Scientist: The target is MazG nucleotide pyrophosphohydrolase from Paenibacillaceae. The site mixes acidic side chains, exposed backbone and small hydrophobic patches, so a binder must make up for the water it displaces from polar groups. Ours is an antibody Fv.

Target: MENPYMARAALPGMRELLAPRITIPRLVDAAHRNAIDKGWYDEPRAFGESIALMHSELSEALEDYRDGKGFTEIWFEGDKPCGIPTELADTIIRIFDLCGHLEIDLEAAILQKMAYNATRPHRHGGKTL

Starting design: VH: QVQLVQSGAEVKKPGASVKVSCKASGYTNLMQKIHWVRQAPGQGLEWIGYIKLGTEFTYYNQKFKNRVTMTRDTSTSTAYMELSRLRSEDTAVYYCARVEGLDPHGPGALAIWGQGTTLTVSS VL: DIQMTQSPSSLSASVGDRVTITCKASQSLTSDGINYLNWYQQKPGKAPKLLIYAASNLQSGVPSRFSGSGSGTDFTLTISPVQAEDFATYYCQQVYTLPLTFGAGTKLELK

Computed backbone of the complex, before any changes:
């Protein structure tokens, strides 16, 4: 069974670019290259604005949830993929682009944080949140 | 301390190619971009482009009309810039440079520079 | 591409003087309160040295007699008082957008 998230896969050439190895650095580069090619860096981008747009994508996922959409549900409006998974993906793509721009080694940061989190107490000492 | 150490001077004839190296030593973030800048004798500074050490992500100044190719060797933290179809006006000092610590509220600035590599292109 | 115009192309000064060098961009370098303009010093046979970033922020290790100001399209580098070691060429650089571009330089000479 083919992965439904890949049934209407990205722009021509994106699958070929990523096919041999999908890695966080490669996804960061792909997201950043696309943002450059679409002119998003023709002017400087404020860090706070980038963060706010990431929150906006998360808010779209929340809106889908409030509208009763399934957690794994994807639908299309024309060629545009919609749904909670796609809004979460949009958030991550914005993070990847920003990391490419700011020279952040996101993979290293993730691994470092995951190692630290593995040392913490169960539910941070029993807290609900 | 991060340092950028470049390869030695080159003398080339018109039509040849040159490949300049830039080794980053000390602590190195492999996602960092290495910029290349040149300076013709008695002239100002001209930006050529950059390469990312970890992935070979590149961005070139269009003025070099596909004559420039940047590569890297991640295992040695070394960036390379190759300029082909050399002309006498390519005679210059070629520098590599990088940003030192990005300020989230300010633009990046080239704080760390290699010592320069002199290229002479003559008949 | 953003054109960077420096003036004067050269000037003479004595130790102790106050010197002002200007840099004009072909479009605004200001976005969200940030000025995308840097200043460099270069002595013969040496690589450029970063002095000022974001128009007015002094790079670590640079003496406080160097200062930068300006916004939009017009920027200045001020050296006061000039010291013997300050005779060099000064470049502004925009980092607003790619390609990165530099001014043609201002040579500061001993009078």
């Amino acid at each position: 069974m083919e992965n439904p998230y890949m049934a209407r896969a990205a722009l021509p050439g994106m699958r070929e670019l990523l096919a041999p190895r999908i890695t966080i650095p490669r996804l960061v580069d792909a997201a950043h290259r696309n943002a450059i090619d679409k002119g998003w860096y023709d002017e400087p981008r404020a860090f706070g604005e980038s963060i706010a747009l990431m929150h906006s994508e998360l808010s779209e996922a929340l809106e889908d949830y409030r509208d009763g959409k399934g957690f794994t549900e994807i639908w299309f409006e024309g060629d545009k993929p919609c749904g909670i998974p796609t809004e979460l993906a949009d958030t991550i793509i914005r993070i990847f682009d920003l990391c490419g721009h700011l020279e952040i080694d996101l993979e290293a940061a993730i691994l470092q944080k995951m190692a630290y989190n593995a040392t913490r107490p169960h539910r941070h000492g029993g807290k609900t949140l | 301390q991060v340092q950028l150490v470049q390869s030695g001077a080159e003398v080339k004839k018109p039509g040849a190619s040159v490949k300049v190296s830039c080794k980053a030593s000390g602590y190195t973030n492999l996602m960092q971009k290495i910029h290349w800048v040149r300076q013709a004798p008695g002239q100002g500074l001209e930006w050529i482009g950059y390469i990312k050490l970890g992935t070979e992500f590149t961005y070139y100044n269009q003025k070099f009309k596909n004559r420039v190719t940047m590569t890297r060797d991640t295992s040695t933290s070394t960036a390379y810039m190759e300029l082909s179809r050399l002309r006498s006006e390519d005679t210059a000092v070629y520098y590599c440079a990088r940003v030192e610590g990005l300020d989230p509220h300010g633009p990046g600035a080239l704080a760390i520079w290699g010592q320069g590599t002199t290229l002479t292109v003559s008949s | 591409d953003i054109q960077m115009t420096q003036s004067p192309s050269s000037l003479s000064a004595s130790v102790g003087d106050r010197v002002t060098i200007t840099c004009k961009a072909s479009q605004s370098l200001t976005s969200d309160g940030i000025n995308y303009l840097n200043w460099y010093q270069q002595k013969p046979g040496k690589a450029p040295k970063l002095l000022i970033y974001a128009a007015s922020n002094l790079q670590s290790g640079v003496p406080s007699r160097f200062s930068g100001s300006g916004s939009g399209t017009d920027f200045t580098l001020t050296i006061s008082p000039v010291q013997a070691e300050d005779f060099a060429t000064y470049y502004c650089q925009q980092v607003y957008t790619l390609p990165l571009t530099f001014g043609a330089g201002t040579k500061l000479e001993l009078k």

Colleague: Every structure and binding outcome here is a computed prediction, not a measurement. H: and L: mark the antibody's heavy and light chains, each numbered sequentially, and unprefixed residues are the target's. Each variant is made from, and compared with, the best design so far, the incumbent.

Scientist: How does H:P104R + L:Y36W + L:Y96N fare against the starting design?

Colleague: It is predicted to fare far worse. Originally, H:Pro104 grazes Phe47, both tyrosines rest on Pro44, and L:Tyr96 also meets Glu43. Aromatic rings suit proline, so disturbing them may be costly, but the variant has no reliable placement to confirm that.

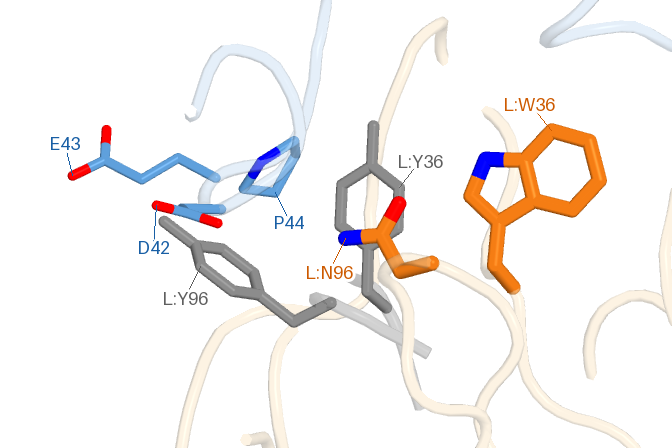
L:Y96N and L:Y36W near Asp42, Glu43 and Pro44, with old side chains gray, new ones orange and target residues blue. Here and below, any dashes link polar atoms that lie close in one sampled model; the text goes by what most predictions agree on, which may be fewer bonds.

Scientist: Is H:L102F + L:Y96P expected to keep, gain or lose binding?

Colleague: It is expected to lose a great deal. H:Leu102 lies against the target's Leu102 and Glu103, where phenylalanine adds bulk, while proline removes the aromatic face of L:Tyr96. No dependable complex emerges, so either could be responsible.

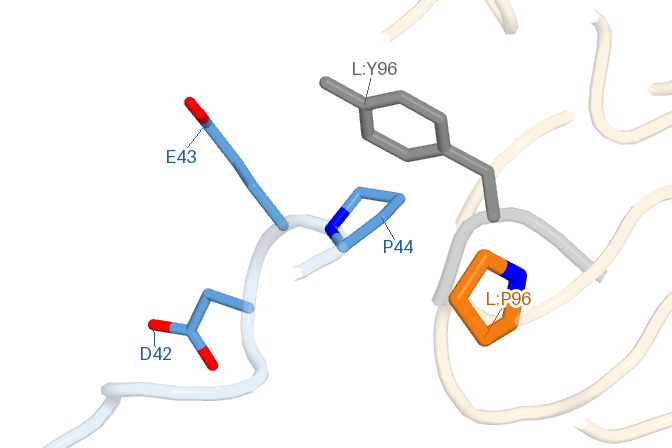
L:Y96P laid onto the earlier design's pose, beside Asp42, Glu43 and Pro44.

Scientist: Rate H:K52R + H:V99R + L:S31H as positive, negative or null for affinity.

Colleague: Positive, by prediction, and it becomes the incumbent. H:Arg52 keeps lysine's salt bridge to Asp29 and adds a hydrogen bond to the Gly100 backbone. Where valine had no steady partner, H:Arg99 pairs with Glu103 and bonds to the Leu102 backbone. L:His31 stays on Pro44 and adds a bond to its backbone.

These polar links plausibly outweigh losing the H:Leu102 contacts and the bond from H:Lys33 to Gly100, though no mutation earns sole credit.

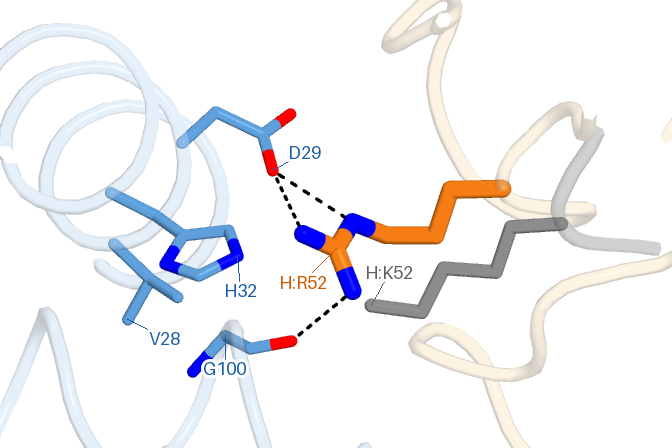
H:K52R with Val28, Asp29, His32 and Gly100.

Scientist: Does H:T55E + L:D32G + L:Y96E favour or disfavour binding?

Colleague: It strongly disfavours predicted binding, leaving no trustworthy pose. In the incumbent, H:Thr55 hydrogen-bonds to Asp29, L:Asp32 touches Ala46, and L:Tyr96 lies on Glu43. Both new glutamates would sit beside target acids, so repulsion is a reasonable guess.

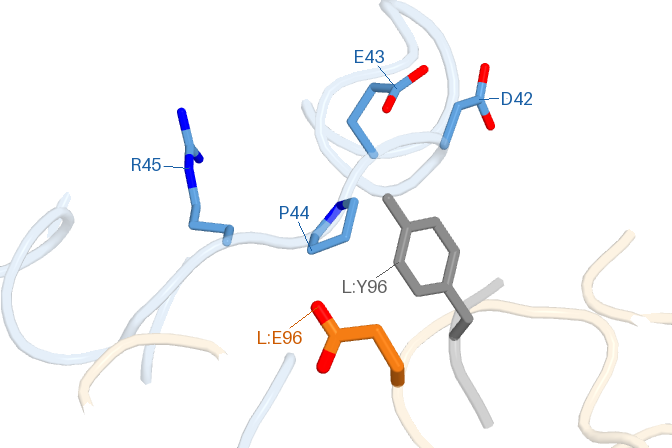
L:Y96E with Asp42, Glu43, Pro44 and Arg45.

Scientist: Is binding lost, gained or preserved with H:M31T + L:H31Y?

Colleague: Predicted binding declines sharply. H:Met31 spreads across Val28, Glu103, Ile104 and Asp105, which short, branched threonine probably cannot do. Tyrosine may also forfeit the bond from L:His31 to Pro44, but the variant's placement is too uncertain to tell.

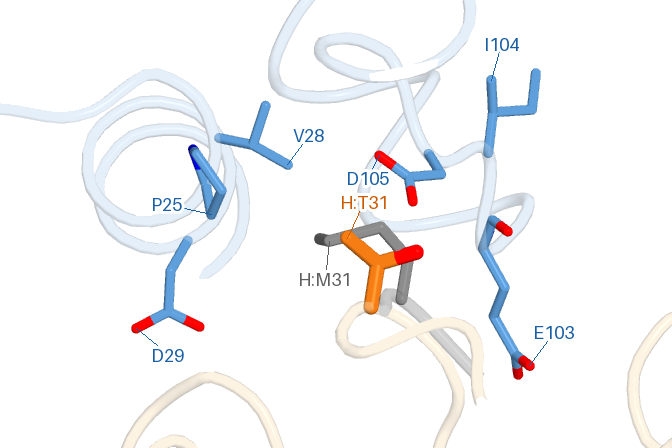
H:M31T among Pro25, Val28, Glu103, Ile104 and Asp105.

Scientist: Does H:L30R + H:R99V + L:H31S disrupt association with the target?

Colleague: No, modelled association is about the same, and the incumbent stays. H:Leu30 only brushes Pro25 and Asp105, whereas arginine forms salt bridges with Asp105 and Glu107. That may offset giving up the polar links of H:Arg99 and L:His31.

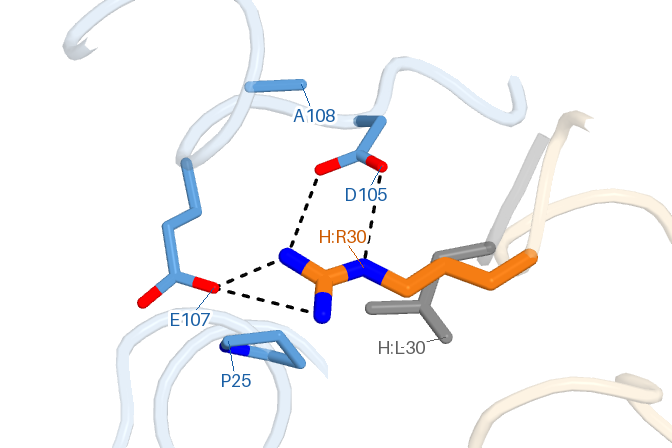
H:L30R with Pro25, Asp105 and Glu107.

Scientist: How does H:K33R + H:P107I fare against the incumbent?

Colleague: It is predicted to fare better, and both mutations carry forward. In CDR-H1, H:Lys33 already contacts His101 and Glu103. Arginine hydrogen-bonds to His32 and the Gly100 and His101 backbones, and gains a Glu103 salt bridge as H:Arg99 loses its own. Its broad guanidinium group seems suited to these clustered acceptors. H:Ile107 gives up proline's contact with His101, and its contribution is unclear.

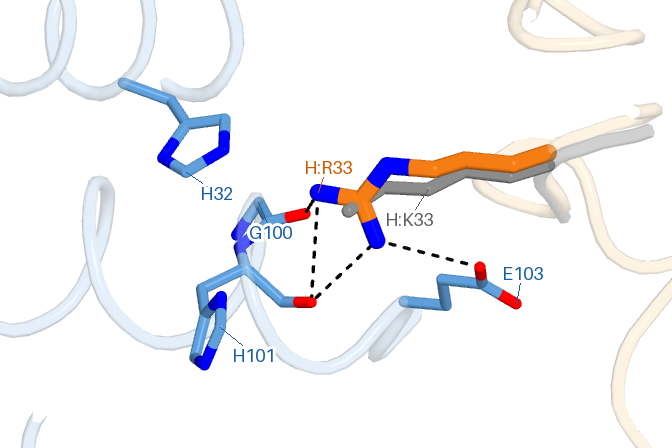
H:K33R with His32, Gly100, His101 and Glu103.

Scientist: Should L:D32P + L:Y36F + L:Y96M keep, gain or lose binding?

Colleague: It is expected to lose heavily. L:Phe36 and L:Met96 still meet Pro44, but L:Met96 misses Glu43 and L:Pro32 leaves Ala46. Nearby, L:Thr97 loses its bonds to the Tyr41 and Asp42 backbones. Merely covering Pro44 appears insufficient.

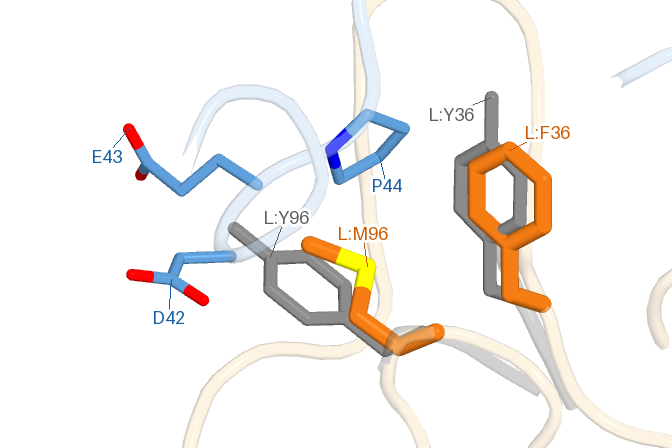
L:Y96M and L:Y36F with Asp42, Glu43 and Pro44.

Scientist: Rate H:L30S + H:A111G + L:P99T for affinity.

Colleague: Positive, as computed, making this the incumbent. H:Ser30 trades leucine's contact with Pro25 for a hydrogen bond to Asp105, a natural partner for a hydroxyl. The other positions have no steady target contact before or after. They may alter loop shape, since L:Leu98 now settles against Ile36 and Tyr41 while L:Thr97 releases the target backbone.

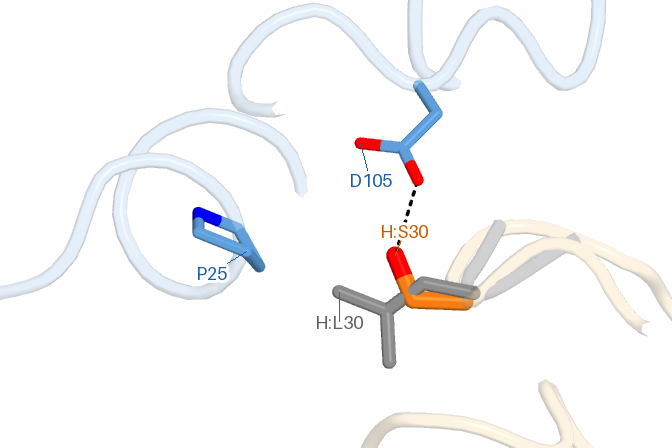
H:L30S with Pro25 and Asp105.

Scientist: Comment on whether H:S30R + H:R52T + H:R99V favours binding.

Colleague: It disfavours predicted binding. H:Arg30 pairs with Asp105 and Glu107, but H:Thr52 loses arginine's hold on Asp29 and Gly100, and H:Val99 only skims Glu103. Threonine is probably too short to reach, and it lacks the charge.

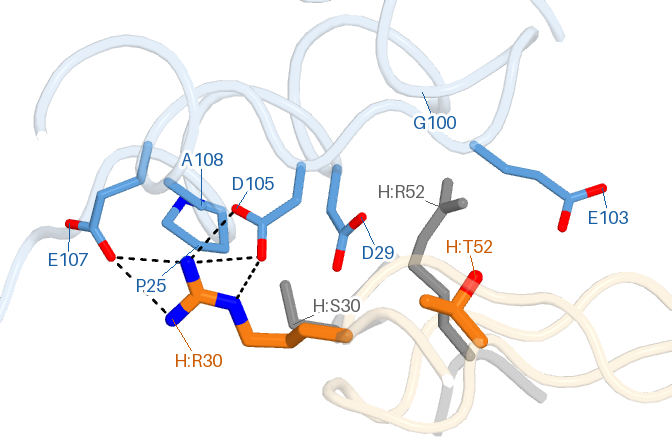
H:S30R and H:R52T with Asp29, Gly100, Asp105 and Glu107.

Scientist: Is binding lost, gained or preserved with H:R52N + H:F57E + H:R99N?

Colleague: Modelled binding declines steeply. H:Asn52 loses Asp29 and Gly100, and H:Asn99 scarcely reaches Glu103. H:Phe57 lies along the helix at Asp29, His32 and Arg33, which glutamate hardly touches. Lost surface coverage and a more negative charge probably both hurt.

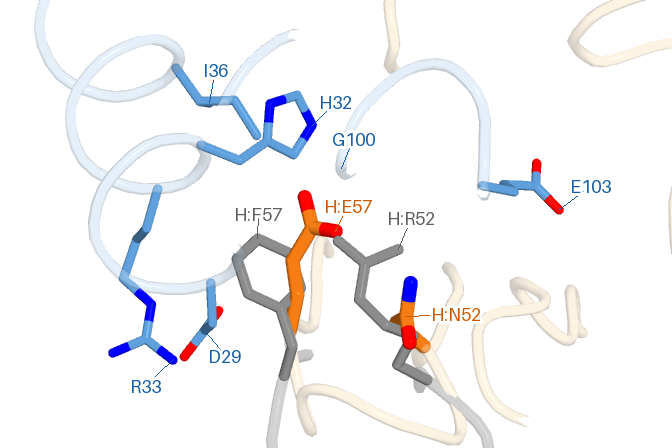
H:F57E and H:R52N with Asp29, His32, Arg33 and Gly100.

Scientist: Does H:R33K + H:R99G + L:H31S disrupt, promote or preserve association?

Colleague: Association is predicted to weaken. Lysine keeps the charge but loses the His32 and Gly100 bonds and the Glu103 salt bridge, suggesting that geometry matters too. However, H:Gly99 also leaves Glu103 and L:Ser31 lacks the Pro44 backbone bond, so the cause may be shared.

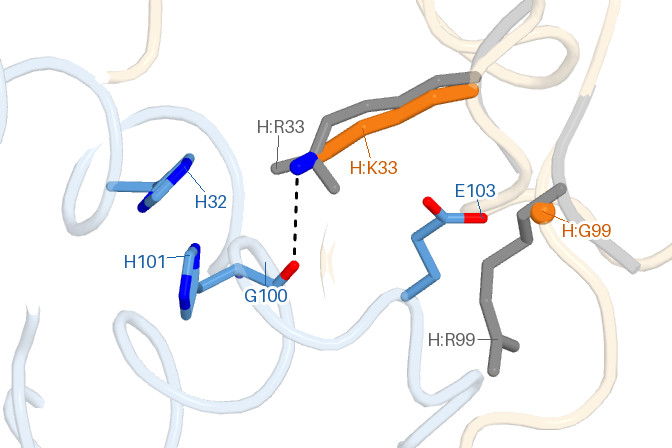
H:R33K and H:R99G with His32, Gly100, His101 and Glu103.

Scientist: How does H:Q32Y + H:R33H + L:Y96H fare?

Colleague: Worse, by prediction. H:Tyr32 meets Glu103 more fully than glutamine does, and L:His96 keeps Glu43 and Pro44. The likelier cost is the shorter H:His33, which still touches Glu103 but lacks arginine's salt bridge and its bonds to His32, Gly100 and His101.

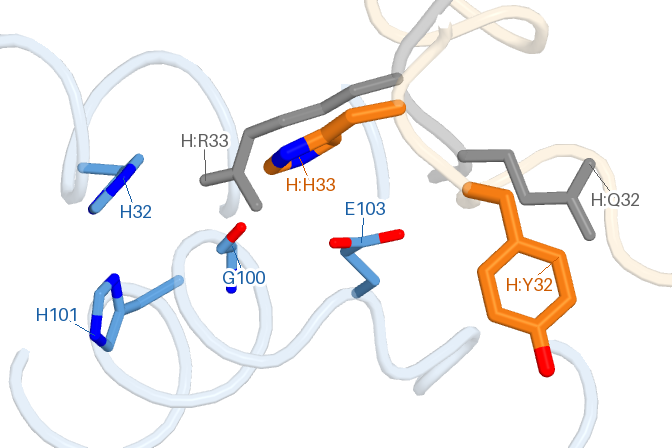
H:R33H and H:Q32Y with His32, Gly100, His101 and Glu103.

Scientist: Is H:S30N + H:M31V + H:Y59R expected to keep, gain or lose binding?

Colleague: A large loss is expected. H:Asn30 drops the Asp105 bond, and H:Val31 touches Glu103 and Asp105 but misses methionine's hydrophobic partners Pro25, Val28 and Ile104. H:Asn29 also loses its bond to the Glu103 backbone. H:Tyr59 and its replacement both make only glancing contact, so CDR-H1 looks the likelier cause.

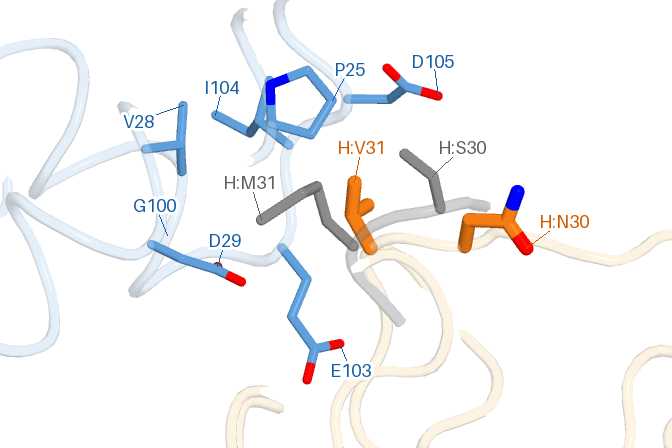
H:M31V and H:S30N with Pro25, Val28, Glu103, Ile104 and Asp105.

Scientist: Rate H:S30R + H:R99V for affinity.

Colleague: Roughly null, by prediction, so the incumbent stays. Salt bridges to Asp105 and Glu107 replace serine's hydrogen bond, while valine leaves Glu103. The earlier variant with these mutations plus H:R52T fares worse, which points to H:Arg52 as the valuable residue there.

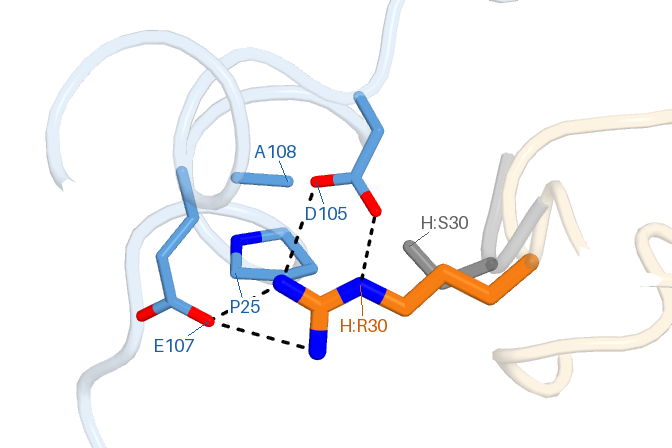
H:S30R with Pro25, Asp105 and Glu107.

Scientist: Does H:R33Y + L:Y36V + L:Y96R favour or disfavour binding?

Colleague: It disfavours modelled binding. H:Tyr33 keeps a Gly100 bond but loses His32, His101 and the Glu103 salt bridge. L:Val36 falls short of Pro44, and L:His31 loses its bond there. A new salt bridge from L:Arg96 to Glu43 apparently cannot compensate.

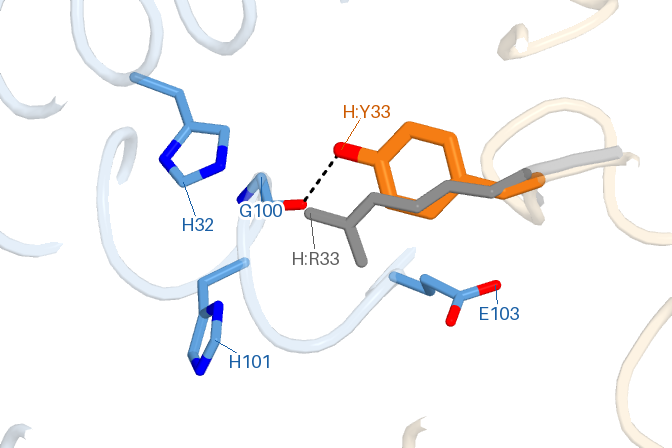
H:R33Y with His32, Gly100, His101 and Glu103.

Scientist: Which design is best overall?

Colleague: The one carrying H:L30S + H:K33R + H:K52R + H:V99R + H:P107I + H:A111G + L:S31H + L:P99T. It is predicted to be far better than the start, with moderate confidence in its interface.

Final design: VH: QVQLVQSGAEVKKPGASVKVSCKASGYTNSMQRIHWVRQAPGQGLEWIGYIRLGTEFTYYNQKFKNRVTMTRDTSTSTAYMELSRLRSEDTAVYYCARREGLDPHGIGALGIWGQGTTLTVSS VL: DIQMTQSPSSLSASVGDRVTITCKASQSLTHDGINYLNWYQQKPGKAPKLLIYAASNLQSGVPSRFSGSGSGTDFTLTISPVQAEDFATYYCQQVYTLTLTFGAGTKLELK

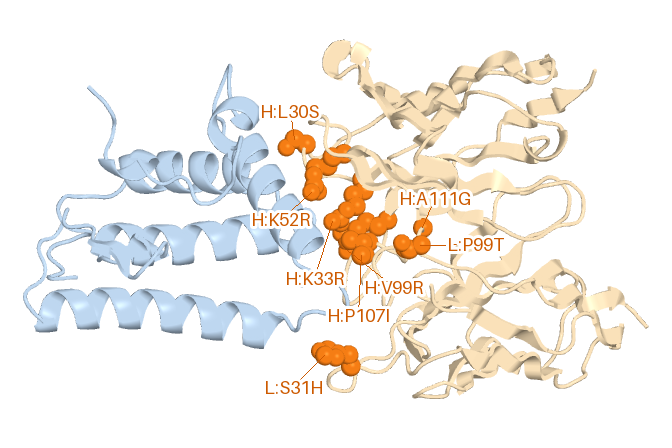
The final complex, with the target pale blue, the binder pale orange and side chains that differ from the start as orange spheres.

Scientist: What does this target want from a binder?

Colleague: The predictions favour long, positive hydrogen-bond donors that reach both an acid and the backbone around Gly100: H:Arg33 at Glu103 and H:Arg52 at Asp29. Beside them they favour flexible, hydrophobic H:Met31 and aromatic H:Phe57. On the light chain, they favour the rings of L:Tyr36, L:Tyr96 and perhaps L:His31 around Pro44. There is latitude near Asp105, where H:Arg30 with H:Val99 does about as well as H:Ser30 with H:Arg99.

They argue against shortening H:Met31, H:Arg33 or H:Arg52, and against adding acids beside Asp29 or Glu43. Every variant replacing L:Tyr96 also fares worse, though always alongside other mutations, so that preference, like most here, remains an inference.